Mutating a minibinder against acetyltransferase EpsM

The target is acetyltransferase EpsM from Pseudomonadota: MRITKKLVIMGAGGFGREVHAWLLDSINKGDCKATSDTVWEIAGFITDVYHAPDAYPNLPPILSRIDDYVPEPNTYVVCGIADPAAKKLLTDRLLAKGAEFFTLIHPTVVIGTNVVIGKGTVICPLTVLSTDLVVGDFVTINSSCTVGHDSRTGNYCTLSGHCDVTGGVTLLEGAFLGSHAVIVPKVVVGEYAVIGAGSVVIRKVAPGVTVFGVPAKRISG

The starting minibinder is: LLDLLSPAAQRYVERQAARALARTGPPPAGRYLFLKFRDPDRGRDASVTLRWERGRPRPRAVRVR

In silico complex, binder last:
Amino acid sequence: MRITKKLVIMGAGGFGREVHAWLLDSINKGDCKATSDTVWEIAGFITDVYHAPDAYPNLPPILSRIDDYVPEPNTYVVCGIADPAAKKLLTDRLLAKGAEFFTLIHPTVVIGTNVVIGKGTVICPLTVLSTDLVVGDFVTINSSCTVGHDSRTGNYCTLSGHCDVTGGVTLLEGAFLGSHAVIVPKVVVGEYAVIGAGSVVIRKVAPGVTVFGVPAKRISG
Amino acid sequence: LLDLLSPAAQRYVERQAARALARTGPPPAGRYLFLKFRDPDRGRDASVTLRWERGRPRPRAVRVR
């Protein structure tokens, strides 16, 4: 007696299409491999943004708008939206309806020991999570990031590709790191702060500000 | 699943689950803890994945090598 478990991708933009690819990897060689008891299937996308892709013929279908999603048994939502504030808003709505979320950890992710990973978090290929660290709920960690020992990544944070979060760093709720950002040890990045691509952050960043540069300096907020 | 581990290794896993609560505060359902260690009583490497369900850590994967 096999149970079919279904995966529904929230968001159908470029990142949502990447999540689809990583889910295929998870089915083929990761956490979603079929067992005698369980088969996983990617049912499709839910999305409020219409630039979703008739140009991409191998994708599963768009099932509905996000607000029209109806939670079902054995059906799990995977977060394919990277913007922290949008992610929080939409996941809160779906959770209020009783949706369950899948934590996607790509099979190429390397994890040390004593690592906590929260619900609905998506961790993309070739990322290294060191040791004695916490990744919160609905965090997005894109490809090829390194997350240092004793760090804490708050809920809804998003790290773009090639970020280096070093030892003892705290990223508070909703922090956004642009591609190739580096956060030096023990720095605190405030809630919903934005770290510009390629920046090296050497001191605390206040909530809601945007910083950029080497060393990073406030440019707005 | 924890019965694949020595009793000492089982106690280690239980202690790390308790320490994870101290690091994160009360666990919302659906959080995971990943552990790798060597079981000294059996000389084997182990990896353990726990998931919090209804306030309790439940083993989801145990591998012994």

All structures and binding changes described here are computer predictions, not lab measurements.

Design 1 makes L33Y, K36R and R42L in the starting binder, and I'd call the set neutral for predicted binding. On the binder's first strand, Leu33 rests against target Asn114, whereas Tyr33 also hydrogen bonds to it and reaches target Val115 and Val116. Binder Arg36 repeats the lysine's contacts, and loop position 42 has no lasting contact either way. Small shifts elsewhere may offset the tyrosine's extra packing. The start remains the running best.

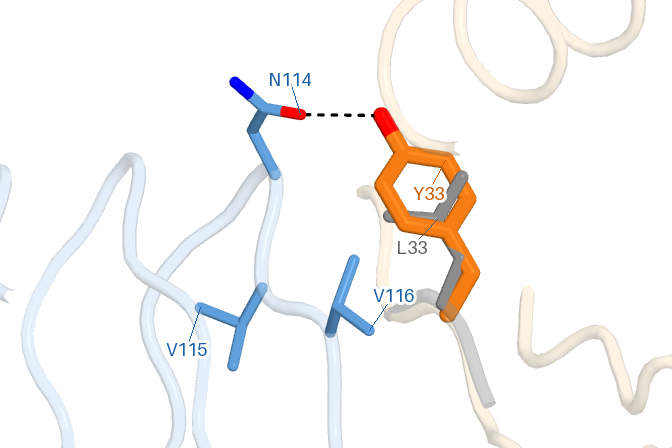
L33Y beside target Asn114, Val115 and Val116, with the old side chain gray, the new one orange and target residues blue. Only one of the repeated predictions is pictured each time, with dashes for its possible hydrogen bonds; the description keeps to bonds found in a majority of the models.

In design 2, the R23S and K36R mutations compromise predicted affinity. Arg23, on the binder's first helix, hydrogen bonds to the backbone of target Asn114 and Leu133, and through its own backbone to target Arg152. Serine keeps none of this. Since binder position 36 holds its contacts, I suspect the loss of Arg23's long reach.

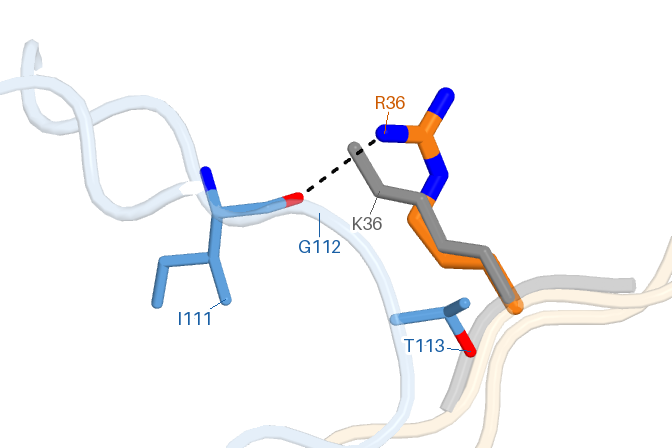
K36R beside target Ile111, Gly112 and Thr113.

Design 3 combines Y12S, L33K and K36G, and is modelled to bind far less favorably than the running best. Beforehand, binder Tyr12 grazes target Asn114, Leu33 leans on it, and Lys36 hydrogen bonds to target Ile111 and Thr113. The variant cannot be placed reliably, so its contacts are unknown. Glycine might loosen the binding strand, but that is a guess.

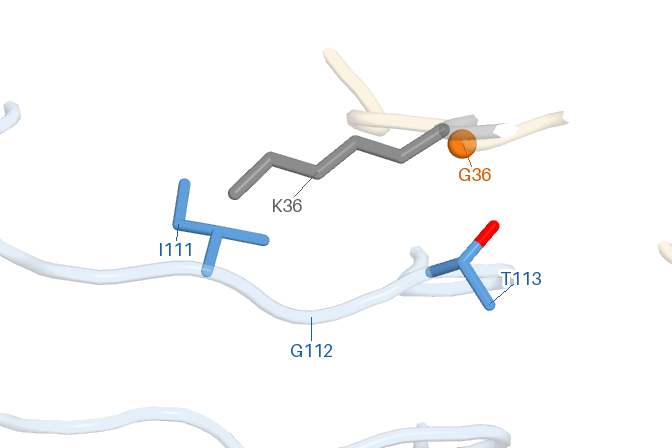
K36G near target Ile111, Gly112 and Thr113, with the variant laid onto the earlier pose.

Design 4 brings Q16T, A20G and G30Y, a large step backward in predicted binding. The original binder residues only brush the target, and their replacements make no stable contact. Binder Arg23 also loses its bonds to the target backbone, and Thr24 leaves target Val134. Threonine and glycine are poorer helix formers than glutamine and alanine, so they may unsettle the helix carrying these residues, though the bulky tyrosine could contribute.

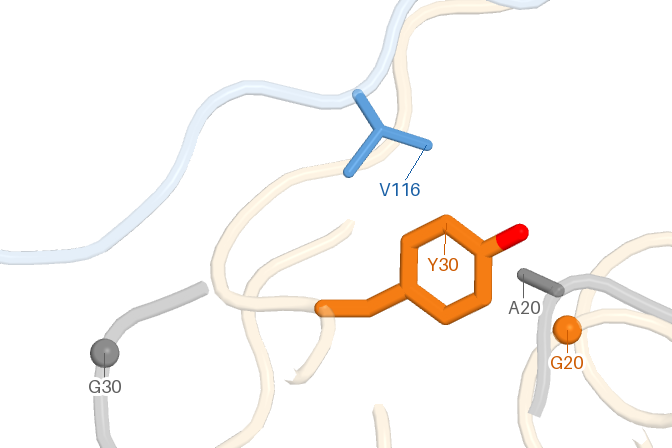
G30Y and A20G with target Val116, the old binder laid onto the new pose.

Design 5 carries K36R, A61V and V62I, and I'd call it a predicted winner. Like the lysine, binder Arg36 donates a hydrogen bond to the backbone of target Ile111 and uses its own backbone to bond with target Thr113. Positions 61 and 62, on the binder's third strand, stay out of the interface, but neighboring Arg63 gains a salt bridge to target Asp31, while Arg23 lets go of target Leu133. Valine and isoleucine suit strands and may help position Arg63. All three mutations carry forward.

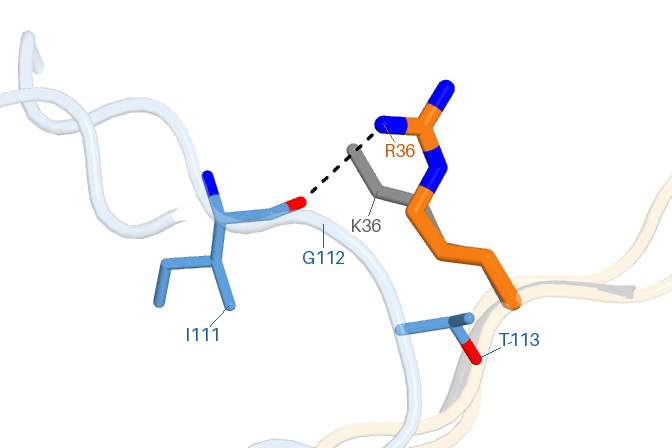
K36R with target Ile111, Gly112 and Thr113.

In design 6, the L33Y and A46V mutations boost predicted affinity, and both are kept. Binder Tyr33 again adds a hydrogen bond to target Asn114 and covers target Val115 and Val116, a sensible fit for a broad ring with a polar tip. Position 46, on the binder's second strand, makes no consistent contact. L33Y is also part of neutral design 1, so Val46 or the different background may matter.

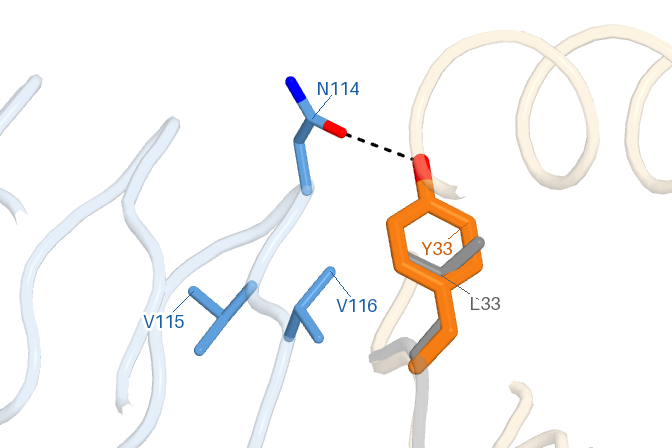
L33Y with target Asn114, Val115 and Val116.

Design 7 introduces E14A, Y33M and P40E, and in the modelled complex it binds less favorably than the running best. Binder Met33 still lies against target Asn114 and Val116, but gives up the hydrogen bond and the contact with target Val115. Binder positions 14 and 40 don't engage the target, making the missing tyrosine the likeliest cause.

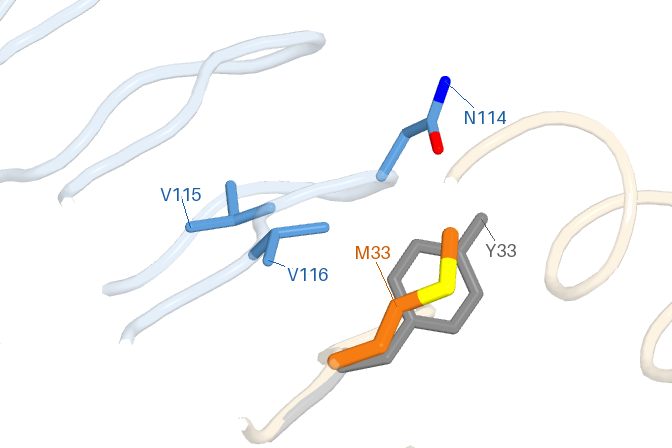
Y33M beside target Asn114, Val115 and Val116.

Design 8 makes R11A, P27D and P40R, and in terms of predicted binding it is an improvement. In a binder loop, Pro27 has no regular partner, but Asp27 forms a salt bridge with target Lys119. That pairing plausibly outweighs binder Arg54 coming near the same positive lysine and Thr24 leaving target Val134. Binder positions 11 and 40 make no lasting contact, though indirect effects are possible. This becomes the running best.

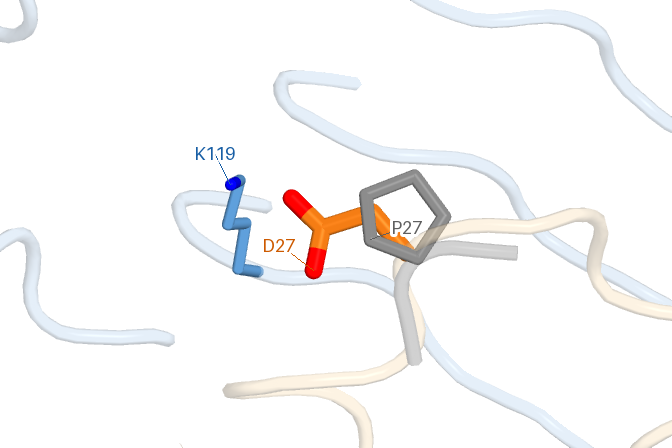
P27D beside target Lys119.

Design 9 pairs A29V with R31Q, which I'd call neutral for expected binding. Binder Gln31 stays against target Gly118 and replaces the arginine's salt bridge to target Asp137 with a hydrogen bond. Loop position 29 skims target Lys119 either way. An uncharged polar partner for the aspartate seems adequate, but the running best is unchanged.

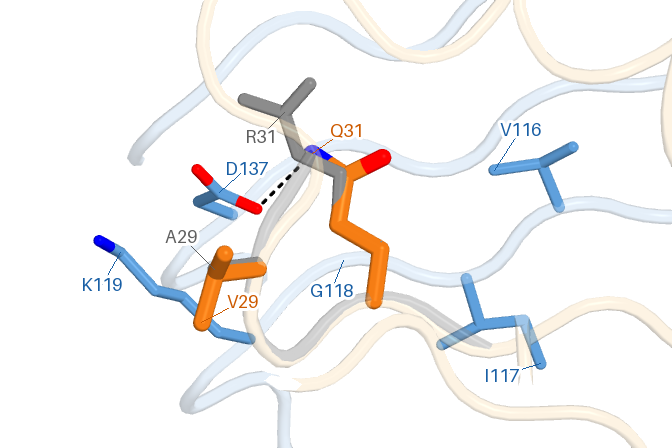
R31Q and A29V with target Gly118, Lys119 and Asp137.

In design 10, the Y33M, F34R and P57A mutations severely compromise predicted affinity. Phe34, on the binder's first strand, nestles among target Ile105, Ile111, Val115 and Ile117. Arginine preserves the backbone pairing with target Asn114 and Val115, but its side chain meets only Ile111, and a charge probably suits this greasy patch badly. Binder Met33 retains only target Val116, and Arg31 loses its salt bridge, so the blame may be shared. Binder loop position 57 stays uninvolved.

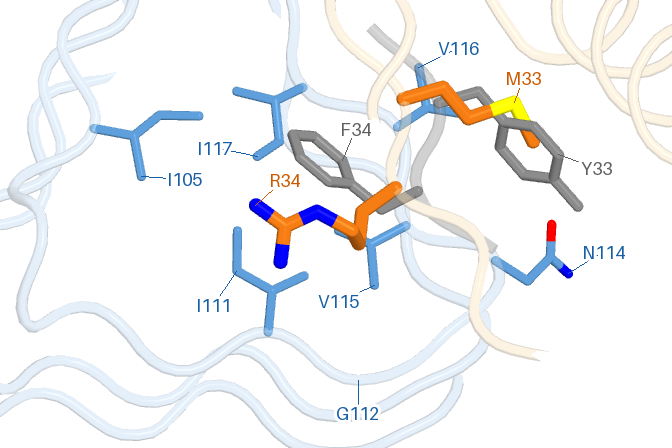
F34R and Y33M with target Ile105, Ile111 and Asn114 through Ile117.

Design 11, with R23N, R36S and R63H, is computed to bind less favorably than the running best. Binder Arg23 hydrogen bonds to target Asn114 and lies against Val134, whereas Asn23 merely grazes target Arg152. Binder Ser36 keeps the backbone bond to target Thr113 but loses Ile111, and binder His63 drops the salt bridge to target Asp31. Each replacement looks too short for the arginine's job.

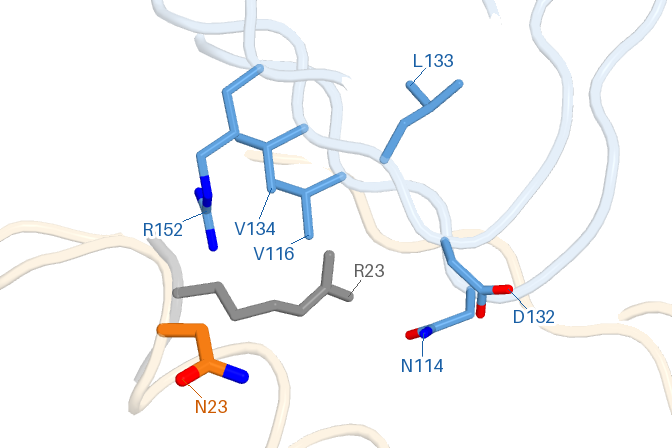
R23N with target Asn114, Val134 and Arg152.

Design 12 makes Y33L, F34V and R36Q, a step backward in predicted binding. The binder's Leu33 side chain touches only target Asn114, and that of Val34 only target Ile111. Binder Gln36 preserves the arginine's hydrogen bonds, and the backbone pairing survives, so I read this as the cost of shrinking both aromatic residues. New salt bridges elsewhere don't make up for it.

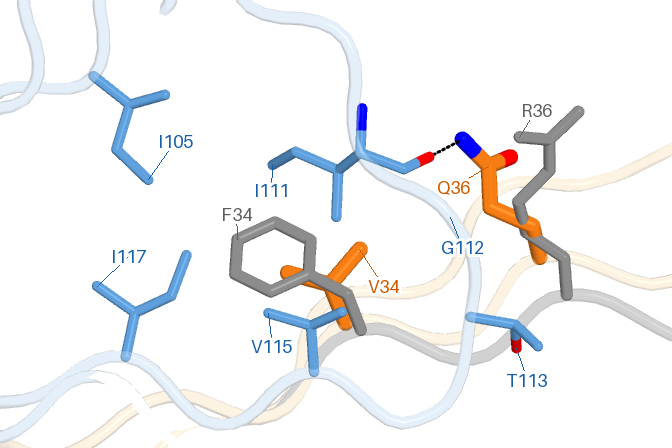
F34V and R36Q with target Ile105, Ile111, Thr113 and Ile117.

Design 13 combines F34R, R36S and R63I, and I'd call it a heavy loser for predicted binding. Binder Arg34 again abandons most of the hydrophobic patch, Ser36 loses the bond to target Ile111, and Ile63 cannot form a salt bridge with target Asp31. Both designs containing F34R fall a long way, which points to that mutation without isolating it.

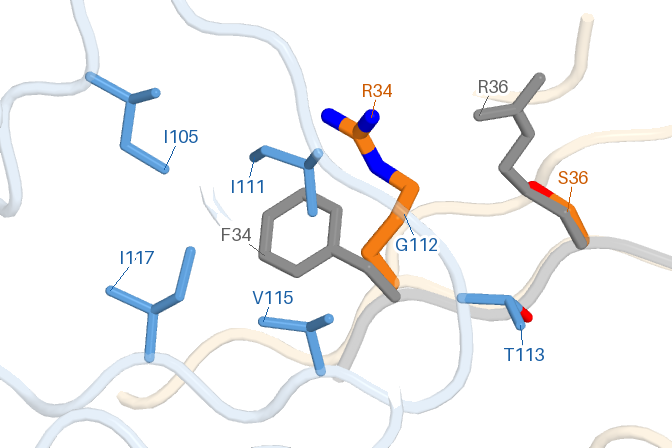
F34R and R36S with target Ile105, Ile111, Thr113 and Ile117.

In design 14, the R23M, Y32V and Y33L mutations sharply reduce expected affinity. Binder Met23 still touches target Val134 but lacks the arginine's hydrogen bonds to target Asn114, and binder Leu33 loses that asparagine too. Binder Val32 keeps the tyrosine's contacts with target Thr103 and Ile117 and adds Ile105, while neighboring binder Arg31 loses target Gly118 and Asp137. The missing polar contacts seem the best explanation.

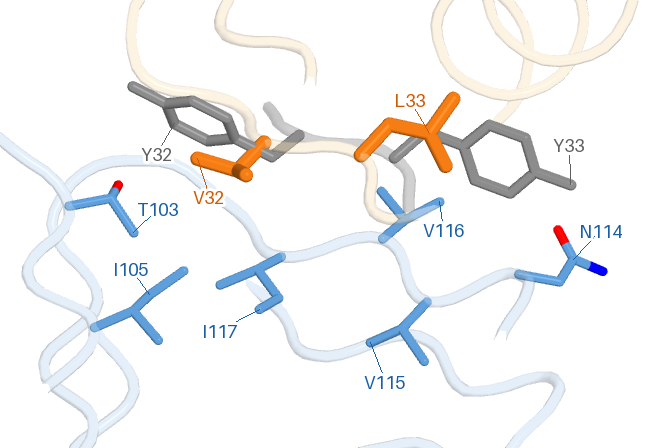
Y32V and Y33L with target Thr103, Ile105 and Asn114 through Ile117.

Design 15 carries G30Y, Y33V and F34I, and its modelled binding is far less favorable than that of the running best. Where Gly30 only brushes the target, binder Tyr30 reaches target Tyr76 and hydrogen bonds to Glu100. However, binder Val33 hardly meets the target, and Ile34 holds target Ile111 and Ile117 while losing Ile105 and Val115. Being hydrophobic and strand-friendly is apparently not enough to replace the rings.

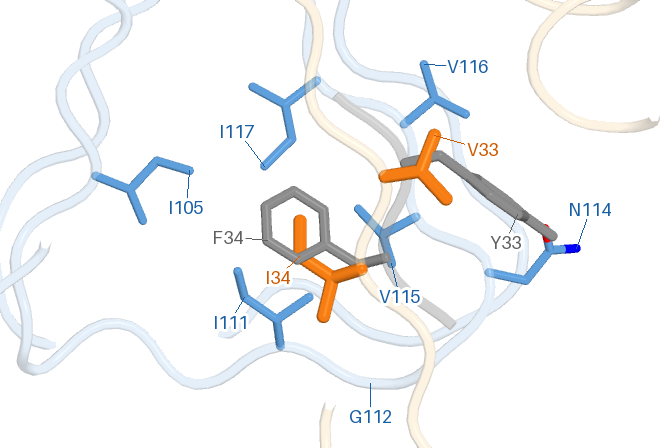
F34I and Y33V with target Ile105, Ile111 and Asn114 through Ile117.

The overall best is design 8, which carries R11A, P27D, L33Y, K36R, P40R, A46V, A61V and V62I. It is predicted to bind far better than the start, with a confidently modelled interface.

Its sequence is: LLDLLSPAAQAYVERQAARALARTGPDPAGRYYFLRFRDRDRGRDVSVTLRWERGRPRPRVIRVR

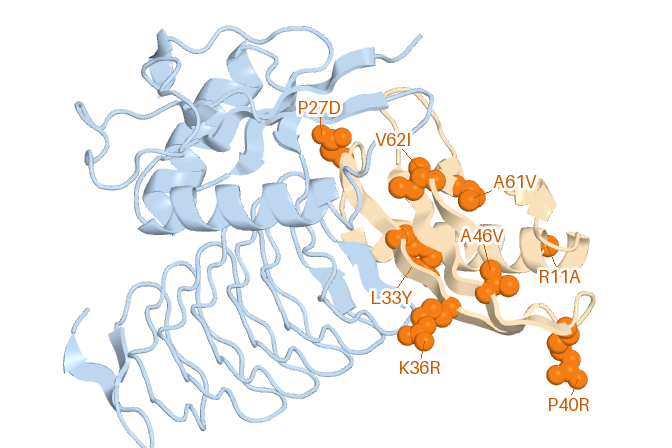
The whole final complex, with the target pale blue, the binder pale orange and side chains that differ from the start as orange spheres.

The predictions favor a binder strand that pairs, through the backbone of positions 32 and 34, with target Asn114, Val115 and Ile117. On that strand they prefer Phe34 for the target's isoleucine and valine patch, and Tyr33 to combine packing with a hydrogen bond to target Asn114. Binder position 36 suits a long hydrogen bond donor, as lysine, arginine and glutamine all reach the backbone of target Ile111.

Around that core, they favor binder Arg23 reaching from the helix to target Asn114, binder Asp27 opposite target Lys119, binder Arg63 opposite target Asp31, and arginine or glutamine at binder position 31 facing target Asp137. They disfavor a charge at position 34, smaller aliphatic residues in place of the rings at 33 and 34, and replacements at 23 or 36 that give up hydrogen bonds. Since every design changes several residues at once, these preferences are inferences from recurring patterns.